# A nanobody against a helical surface of a DUF4286 protein

The target is a DUF4286 domain-containing protein from the Bacteroidota/Chlorobiota group, and the sequence used may be a single domain of it. The site is a helical surface that mixes small nonpolar side chains with charged ones. All structures here are predicted, and each binding verdict comes from scoring them, not from measurement.

Target: MKIIYNVTVSIDHDVQAEWLTWMKVDHIPAVLATGCFLEAKLSKILAEESGGLAYSIQYLCQDADTLEMYQEKHAPELQNIHHAKYLGKYAAFRTILRVEEVFKK

Starting nanobody: EVQLVESGGGLVQAGESLRLSCAASGSTSGIGAMGWYRQPPGKQREGVAAILDDGHTVYAESVKGRFAISKANAKNTVYLQMNSLRPEDTAVYYCKVYRGGGSYWGQGTQVTVSS

Predicted starting complex, target first:
Amino acid sequence: MKIIYNVTVSIDHDVQAEWLTWMKVDHIPAVLATGCFLEAKLSKILAEESGGLAYSIQYLCQDADTLEMYQEKHAPELQNIHHAKYLGKYAAFRTILRVEEVFKK
Amino acid sequence: EVQLVESGGGLVQAGESLRLSCAASGSTSGIGAMGWYRQPPGKQREGVAAILDDGHTVYAESVKGRFAISKANAKNTVYLQMNSLRPEDTAVYYCKVYRGGGSYWGQGTQVTVSS
Repeated sequence: MKIIYNVTVSIDHDVQAEWLTWMKVDHIPAVLATGCFLEAKLSKILAEESGGLAYSIQYLCQDADTLEMYQEKHAPELQNIHHAKYLGKYAAFRTILRVEEVFKK
Repeated sequence: EVQLVESGGGLVQAGESLRLSCAASGSTSGIGAMGWYRQPPGKQREGVAAILDDGHTVYAESVKGRFAISKANAKNTVYLQMNSLRPEDTAVYYCKVYRGGGSYWGQGTQVTVSS
């Protein structure tokens, strides 16, 4: 059963544009380069609250064992890089989802 | 360890094109992505484009439609085709490769676009 590793990021206004570019051209590619994920989907979270600067990054993983390997071998360094670059400017929340069924039209 | 050799920078007029290349050598197995950054005068280094080992490409919004990243897998070489150059594209351009969660940088090549 495939796993979605979802990371929700709230990012401050003054760095949002730079952060989004860095996510697209640096950080998400670095995560994918570990070989642990099949794809990544970067989405803006559409909210009417004053925040309005939250994004979801959904990384699709083949199985739970592969996600566990990523968490042990790669996640600490990659999370530290993001944290060091945006310290005090973001908050992150992580949710692990198991894909139960995919419905297509 | 990976060594990166960049080439193709120079002085051009606005509206002209340049093609940058970056060849990776050394321990190149396991490179999962390659990309380009730039550092404009007096500013911090910023991402420009990246290409994954499956060929998927991503771009900074400021260069979309003008720049094209590509690679030659047999040569471990990444290219940046820069069309319709503008003075604001003036920067030192750096190659970067991603390998197993780590990364390596080139020395940089100067691109100067005069109006």

Both chains are numbered sequentially, without an antibody numbering scheme. The site runs from target Thr21 to Thr34, with His74 and Glu77 alongside. In the starting model, binder Tyr37, Lys96 and Tyr98 converge on target Asp26, while Ala50, Leu52 and Val58 of CDR2 lie over target Lys24, Val25 and Pro29. Each variant is built on the best design so far and compared with it.

## The CDR3 and CDR1 glycines

The replacement G101A is disfavored by the calculation. Binder Gly101, in CDR3, only grazes target Thr34, His74, Glu77 and Leu78, yet with alanine there the complex cannot be modelled with confidence. The loop may need the backbone freedom of glycine, or may lack room for a methyl group. Gly101 stays.

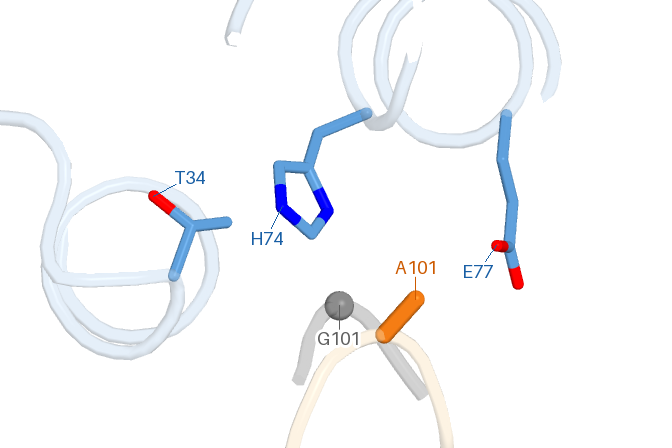
G101A near target Thr34, His74 and Glu77, with the old side chain in gray, the new one in orange and the target's residues in blue. Only one of the repeated predictions is pictured each time, with dashes for its possible hydrogen bonds; the discussion ignores those that don't recur across predictions.

In CDR1, G32W is predicted to diminish binding greatly. Binder Gly32 lies in light contact with target Ala33, and the tryptophan variant has no dependable placement on the target. A plausible reading is that the loop passes too close to the helix to admit an indole ring. The replacement is dropped.

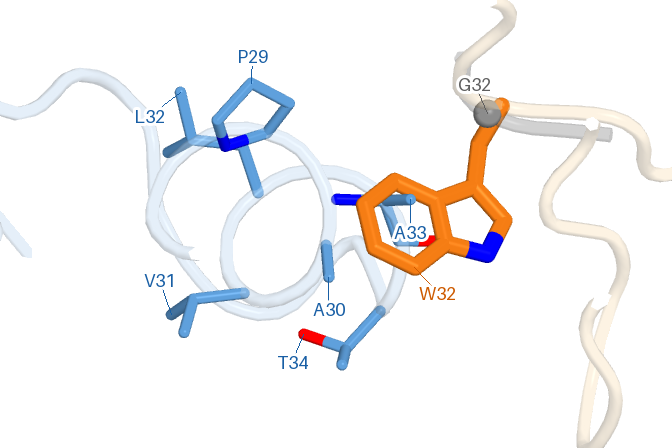
G32W laid onto the earlier design's pose, beside target residues Pro29 to Thr34.

## CDR2 and its neighboring loops

A variant combining G32A with V58Y scores far below the starting design. It alters both the glycine beside target Ala33 and the CDR2 valine that rests on target Lys24 and Val25, and no reliable complex emerges. Both replacements add bulk at the interface, but their effects cannot be separated, and neither is kept.

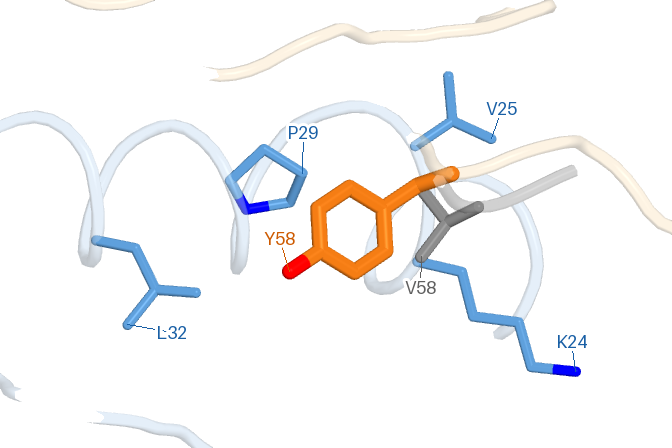
V58Y with target Lys24, Val25, Pro29 and Leu32.

Together, L52Q and Y98P are predicted to be deleterious. Binder Leu52 had covered target Pro29. Tyr98, in CDR3, had hydrogen-bonded to target Asp26 and the Val25 backbone while lying against Asp26, Ala30 and Ala33. The variant's position is uncertain. Glutamine brings a polar amide to a nonpolar contact, and proline removes the aromatic ring and constrains the loop, so either could be responsible. Both are discarded.

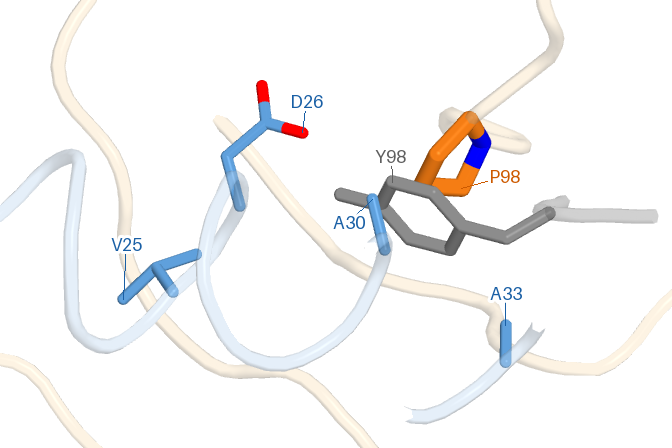
Y98P with target Val25, Asp26, Ala30 and Ala33.

## The helix face around target Ala30

Y98W is expected to enhance affinity. Binder Trp98 gives up both of the tyrosine's hydrogen bonds and its contact with target Ala33, and instead lies against Val25, Asp26 and Ala30. Nonpolar coverage of this face appears to be worth more than the hydroxyl, perhaps because Asp26 has other polar partners. This variant becomes the best design so far.

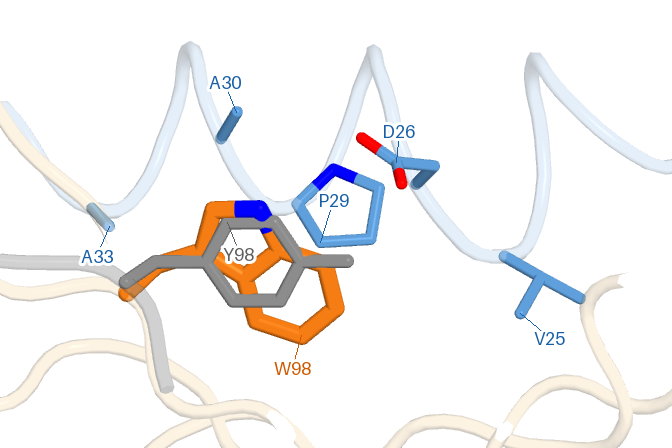
Y98W over target Val25, Asp26, Pro29, Ala30 and Ala33.

The calculation strongly disfavors A33L in CDR1. The binder's Ala33 makes glancing contact with the target's Pro29 and Ala33, and leucine leaves the complex without a well-defined arrangement. Although leucine suits a nonpolar surface chemically, the gap here is probably too narrow for it. The alanine is retained.

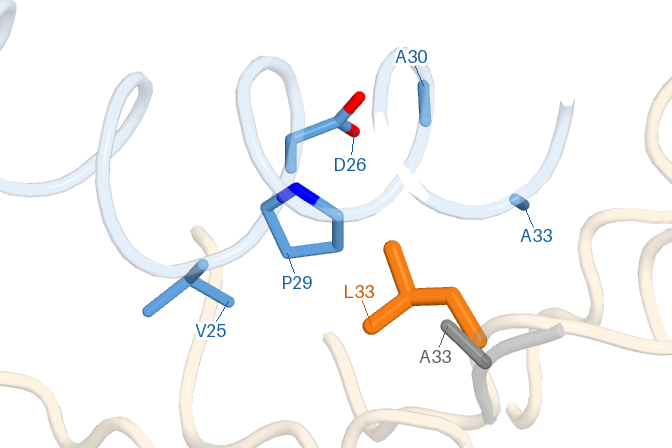
Binder A33L laid onto the earlier design's pose, near target Val25, Asp26, Pro29, Ala30 and Ala33.

W98L is predicted to be about neutral. Binder Leu98 keeps the contact with target Ala30 and trades Val25 and Asp26 for Pro29. An aromatic ring therefore seems dispensable in this design, provided that a sizeable hydrophobic side chain covers the helix near Ala30. With no clear gain, Trp98 is carried forward.

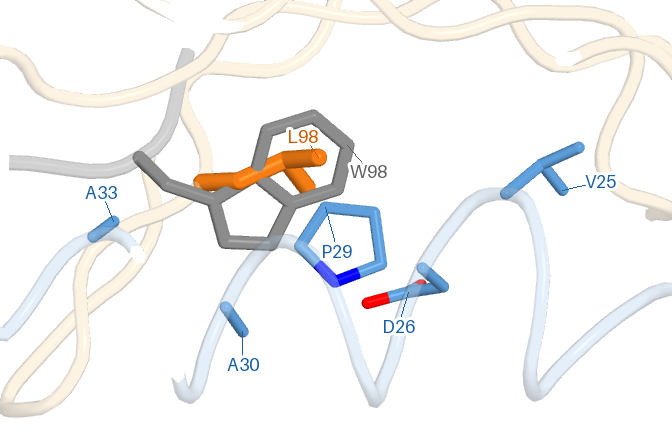
W98L over target Val25, Asp26, Pro29, Ala30 and Ala33.

With G32F, the design scores far below the best so far. The light contact between binder Gly32 and target Ala33 gives way to a complex that cannot be placed reliably. Phenylalanine thus behaves like tryptophan, supporting the inference that this part of CDR1 has no room for a ring. Gly32 remains.

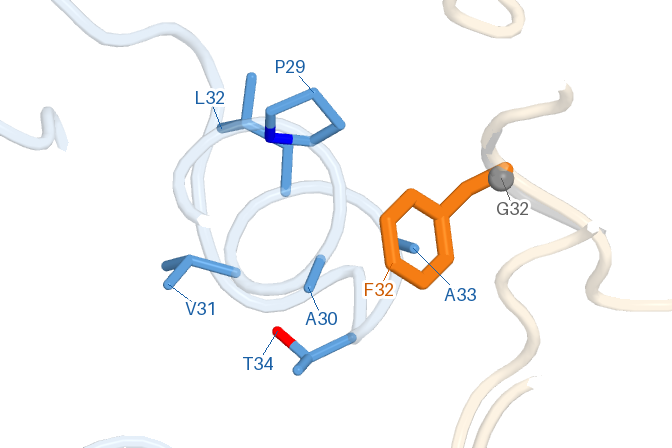
G32F laid onto the earlier design's pose, beside target residues Pro29 to Thr34.

## The charged residues and the rim of the site

V58F is expected to reduce affinity. Binder Phe58 still meets target Lys24 but exchanges Val25 for Pro29. Elsewhere in CDR2, Ala50 gains contact with target Pro29 and Ile-like packing space near target Leu32 is reached by binder Leu52. These additions do not explain the poorer result, although the phenyl ring may shift CDR2 into a less suitable fit. Val58 is kept.

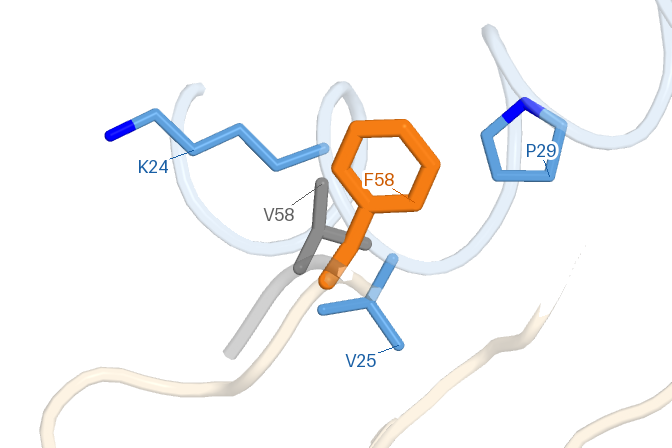
V58F with target Lys24, Val25 and Pro29.

For K96H, the predicted effect is strongly deleterious. Binder Lys96, in CDR3, forms a salt bridge with target Asp26, and the histidine variant yields no trustworthy binding arrangement. Histidine is shorter and mostly uncharged at neutral pH, so loss of the ion pair is the likely cause. The lysine stays.

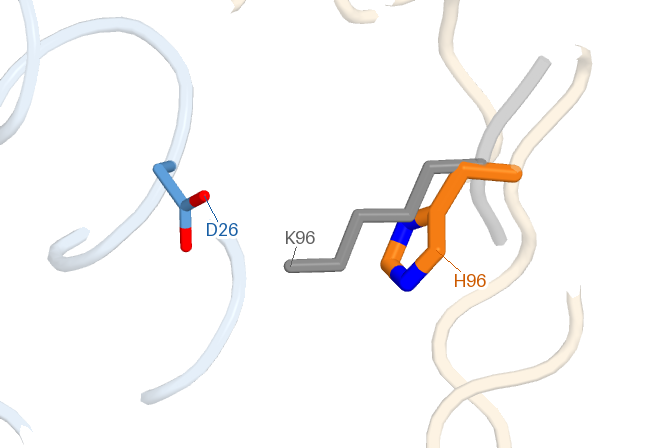
K96H beside target Asp26.

The pair G30I and G101H is heavily disfavored by the calculation. Binder Gly30, in CDR1, has no persistent contact with the target, and Gly101 only brushes target His74 and Glu77. The variant does not settle into a confident model. The result agrees with that of G101A, but isoleucine could also disturb CDR1. Neither replacement is adopted.

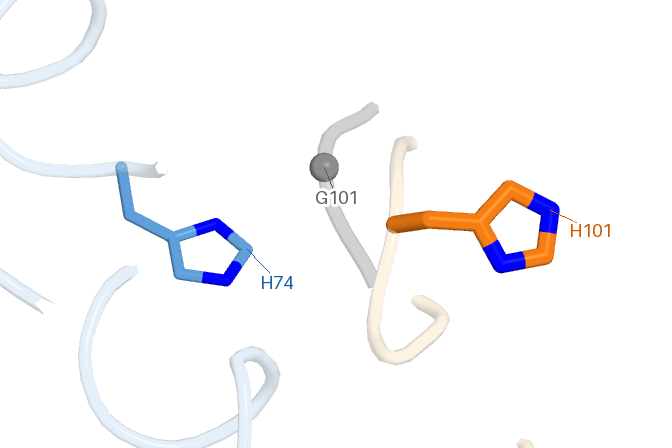
G101H beside target His74.

Combining K96H with G101V is predicted to diminish binding sharply. The variant removes the lysine that pairs with target Asp26 and puts a branched side chain near target His74 and Glu77, and its placement is again unresolved. Since K96H alone carries a large penalty, little can be learned about the valine. Both are set aside.

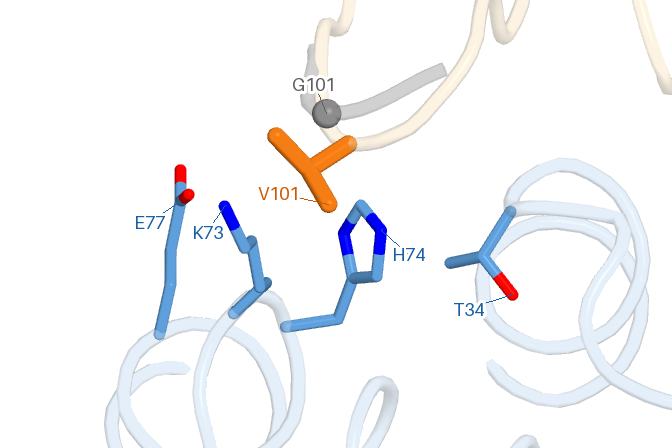
G101V laid onto the earlier design's pose, near target Thr34, Lys73, His74 and Glu77.

## The CDR2 contacts and the CDR3 loop

A variant carrying V58H and R99K scores above the best design so far. Binder His58 touches target Lys24 and Val25 more lightly than valine did, while position 99 in CDR3 makes no lasting target contact as either arginine or lysine. The contacts do not account for the gain, and neither replacement can be credited alone. Both are carried forward.

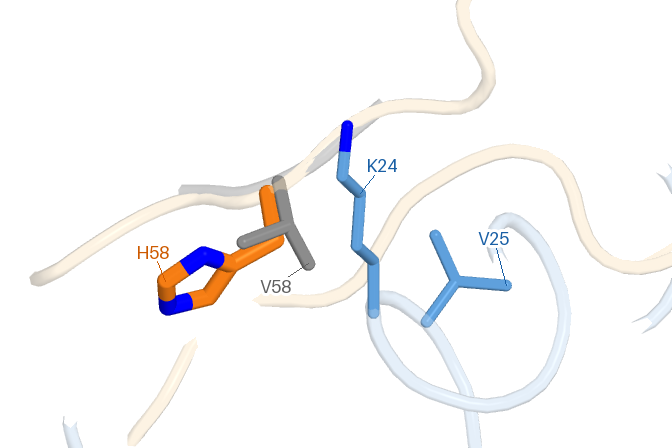
V58H with target Lys24 and Val25.

L52I is predicted to boost binding substantially. Binder Leu52 rests on target Pro29, whereas Ile52 reaches both Pro29 and Leu32. The two side chains have the same size and similar hydrophobicity, so the benefit probably comes from shape, with branching nearer the backbone fitting this nonpolar patch better. Leu32 contact alone may not suffice, since it also appears in the V58F variant. Ile52 joins the best design so far.

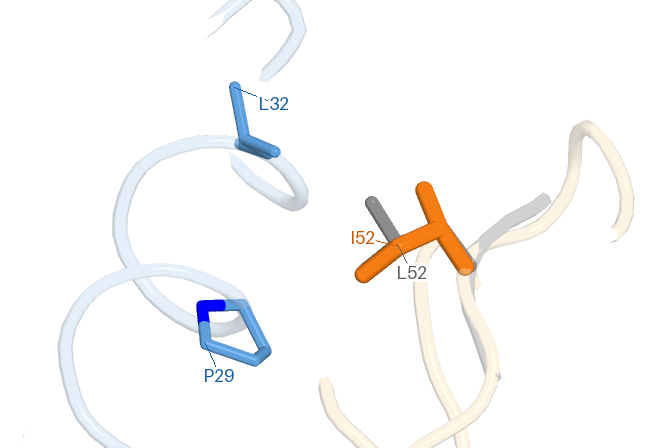
L52I with target Pro29 and Leu32.

The calculation disfavors Y59F with G100R by a wide margin. Binder Tyr59, in CDR2, skims target Lys24 and Val25, and Gly100, in CDR3, skims target Ala33 and His74. No convincing complex is obtained for the variant. Replacing glycine with a long, charged arginine is the more drastic change, but loss of the tyrosine hydroxyl may also contribute. Neither is retained.

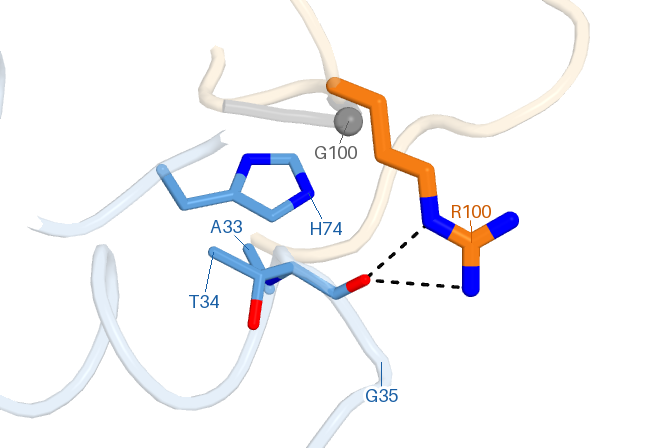
G100R with target Ala33, Thr34, Gly35 and His74.

The reversion W98Y is expected to reduce affinity markedly. In this background, binder Trp98 lies against target Asp26 and Ala30. Tyrosine regains its hydrogen bond to Asp26 and contacts target Ala30 and Ala33, yet does not recover the bond to the Val25 backbone. As in the earlier comparison, the hydroxyl appears to be a poor substitute for hydrophobic packing. Trp98 is kept.

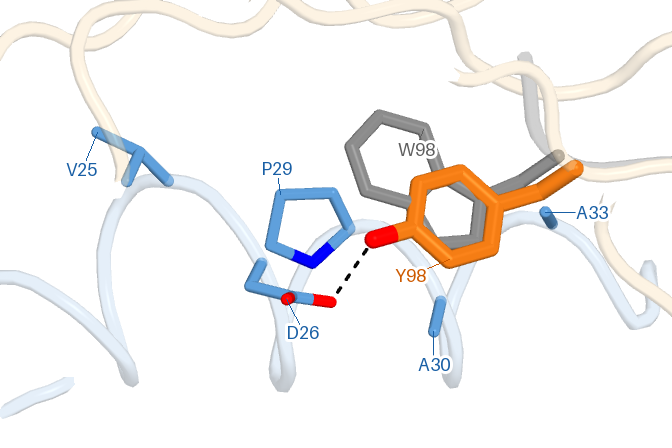
W98Y over target Val25, Asp26, Pro29, Ala30 and Ala33.

## The resulting complex

The best design overall carries L52I, V58H, Y98W and R99K. It scores far above the starting nanobody, and its predicted interface is of moderate confidence.

Final nanobody: EVQLVESGGGLVQAGESLRLSCAASGSTSGIGAMGWYRQPPGKQREGVAAIIDDGHTHYAESVKGRFAISKANAKNTVYLQMNSLRPEDTAVYYCKVWKGGGSYWGQGTQVTVSS

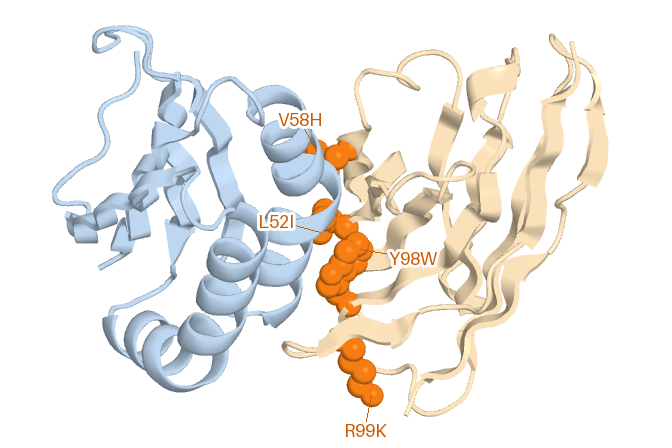
The whole final complex, with the target in pale blue, the binder in pale orange and the side chains that differ from the start as orange spheres.

## What the target wants from a binder

The predictions favor polar anchoring of target Asp26. Binder Lys96 supplies a salt bridge for which histidine does not substitute, and framework Tyr37, which is never varied, adds a hydrogen bond.

Next to that anchor, they favor closely fitted hydrophobic side chains. Isoleucine at binder position 52 covers target Pro29 and Leu32. Tryptophan at 98 covers target Ala30 and outscores tyrosine, with leucine comparable in the one background examined. Binder Ala33 and Ala50 provide small contact surfaces against target Pro29, and Ala50 also meets Val25. Histidine at 58 and lysine at 99 are favored as a pair, for reasons that remain unclear. Framework Lys64 sits near the like charge of target Lys24, a possible liability that is untested.

The calculations argue against added bulk where the loops approach the target: aromatic rings at binder position 32, leucine at 33, phenylalanine at 58 and even alanine at 101. Keeping the glycines at 30 and 100 is also prudent, though they are changed only in pairs. At this site, a residue with little target contact is not necessarily free to grow.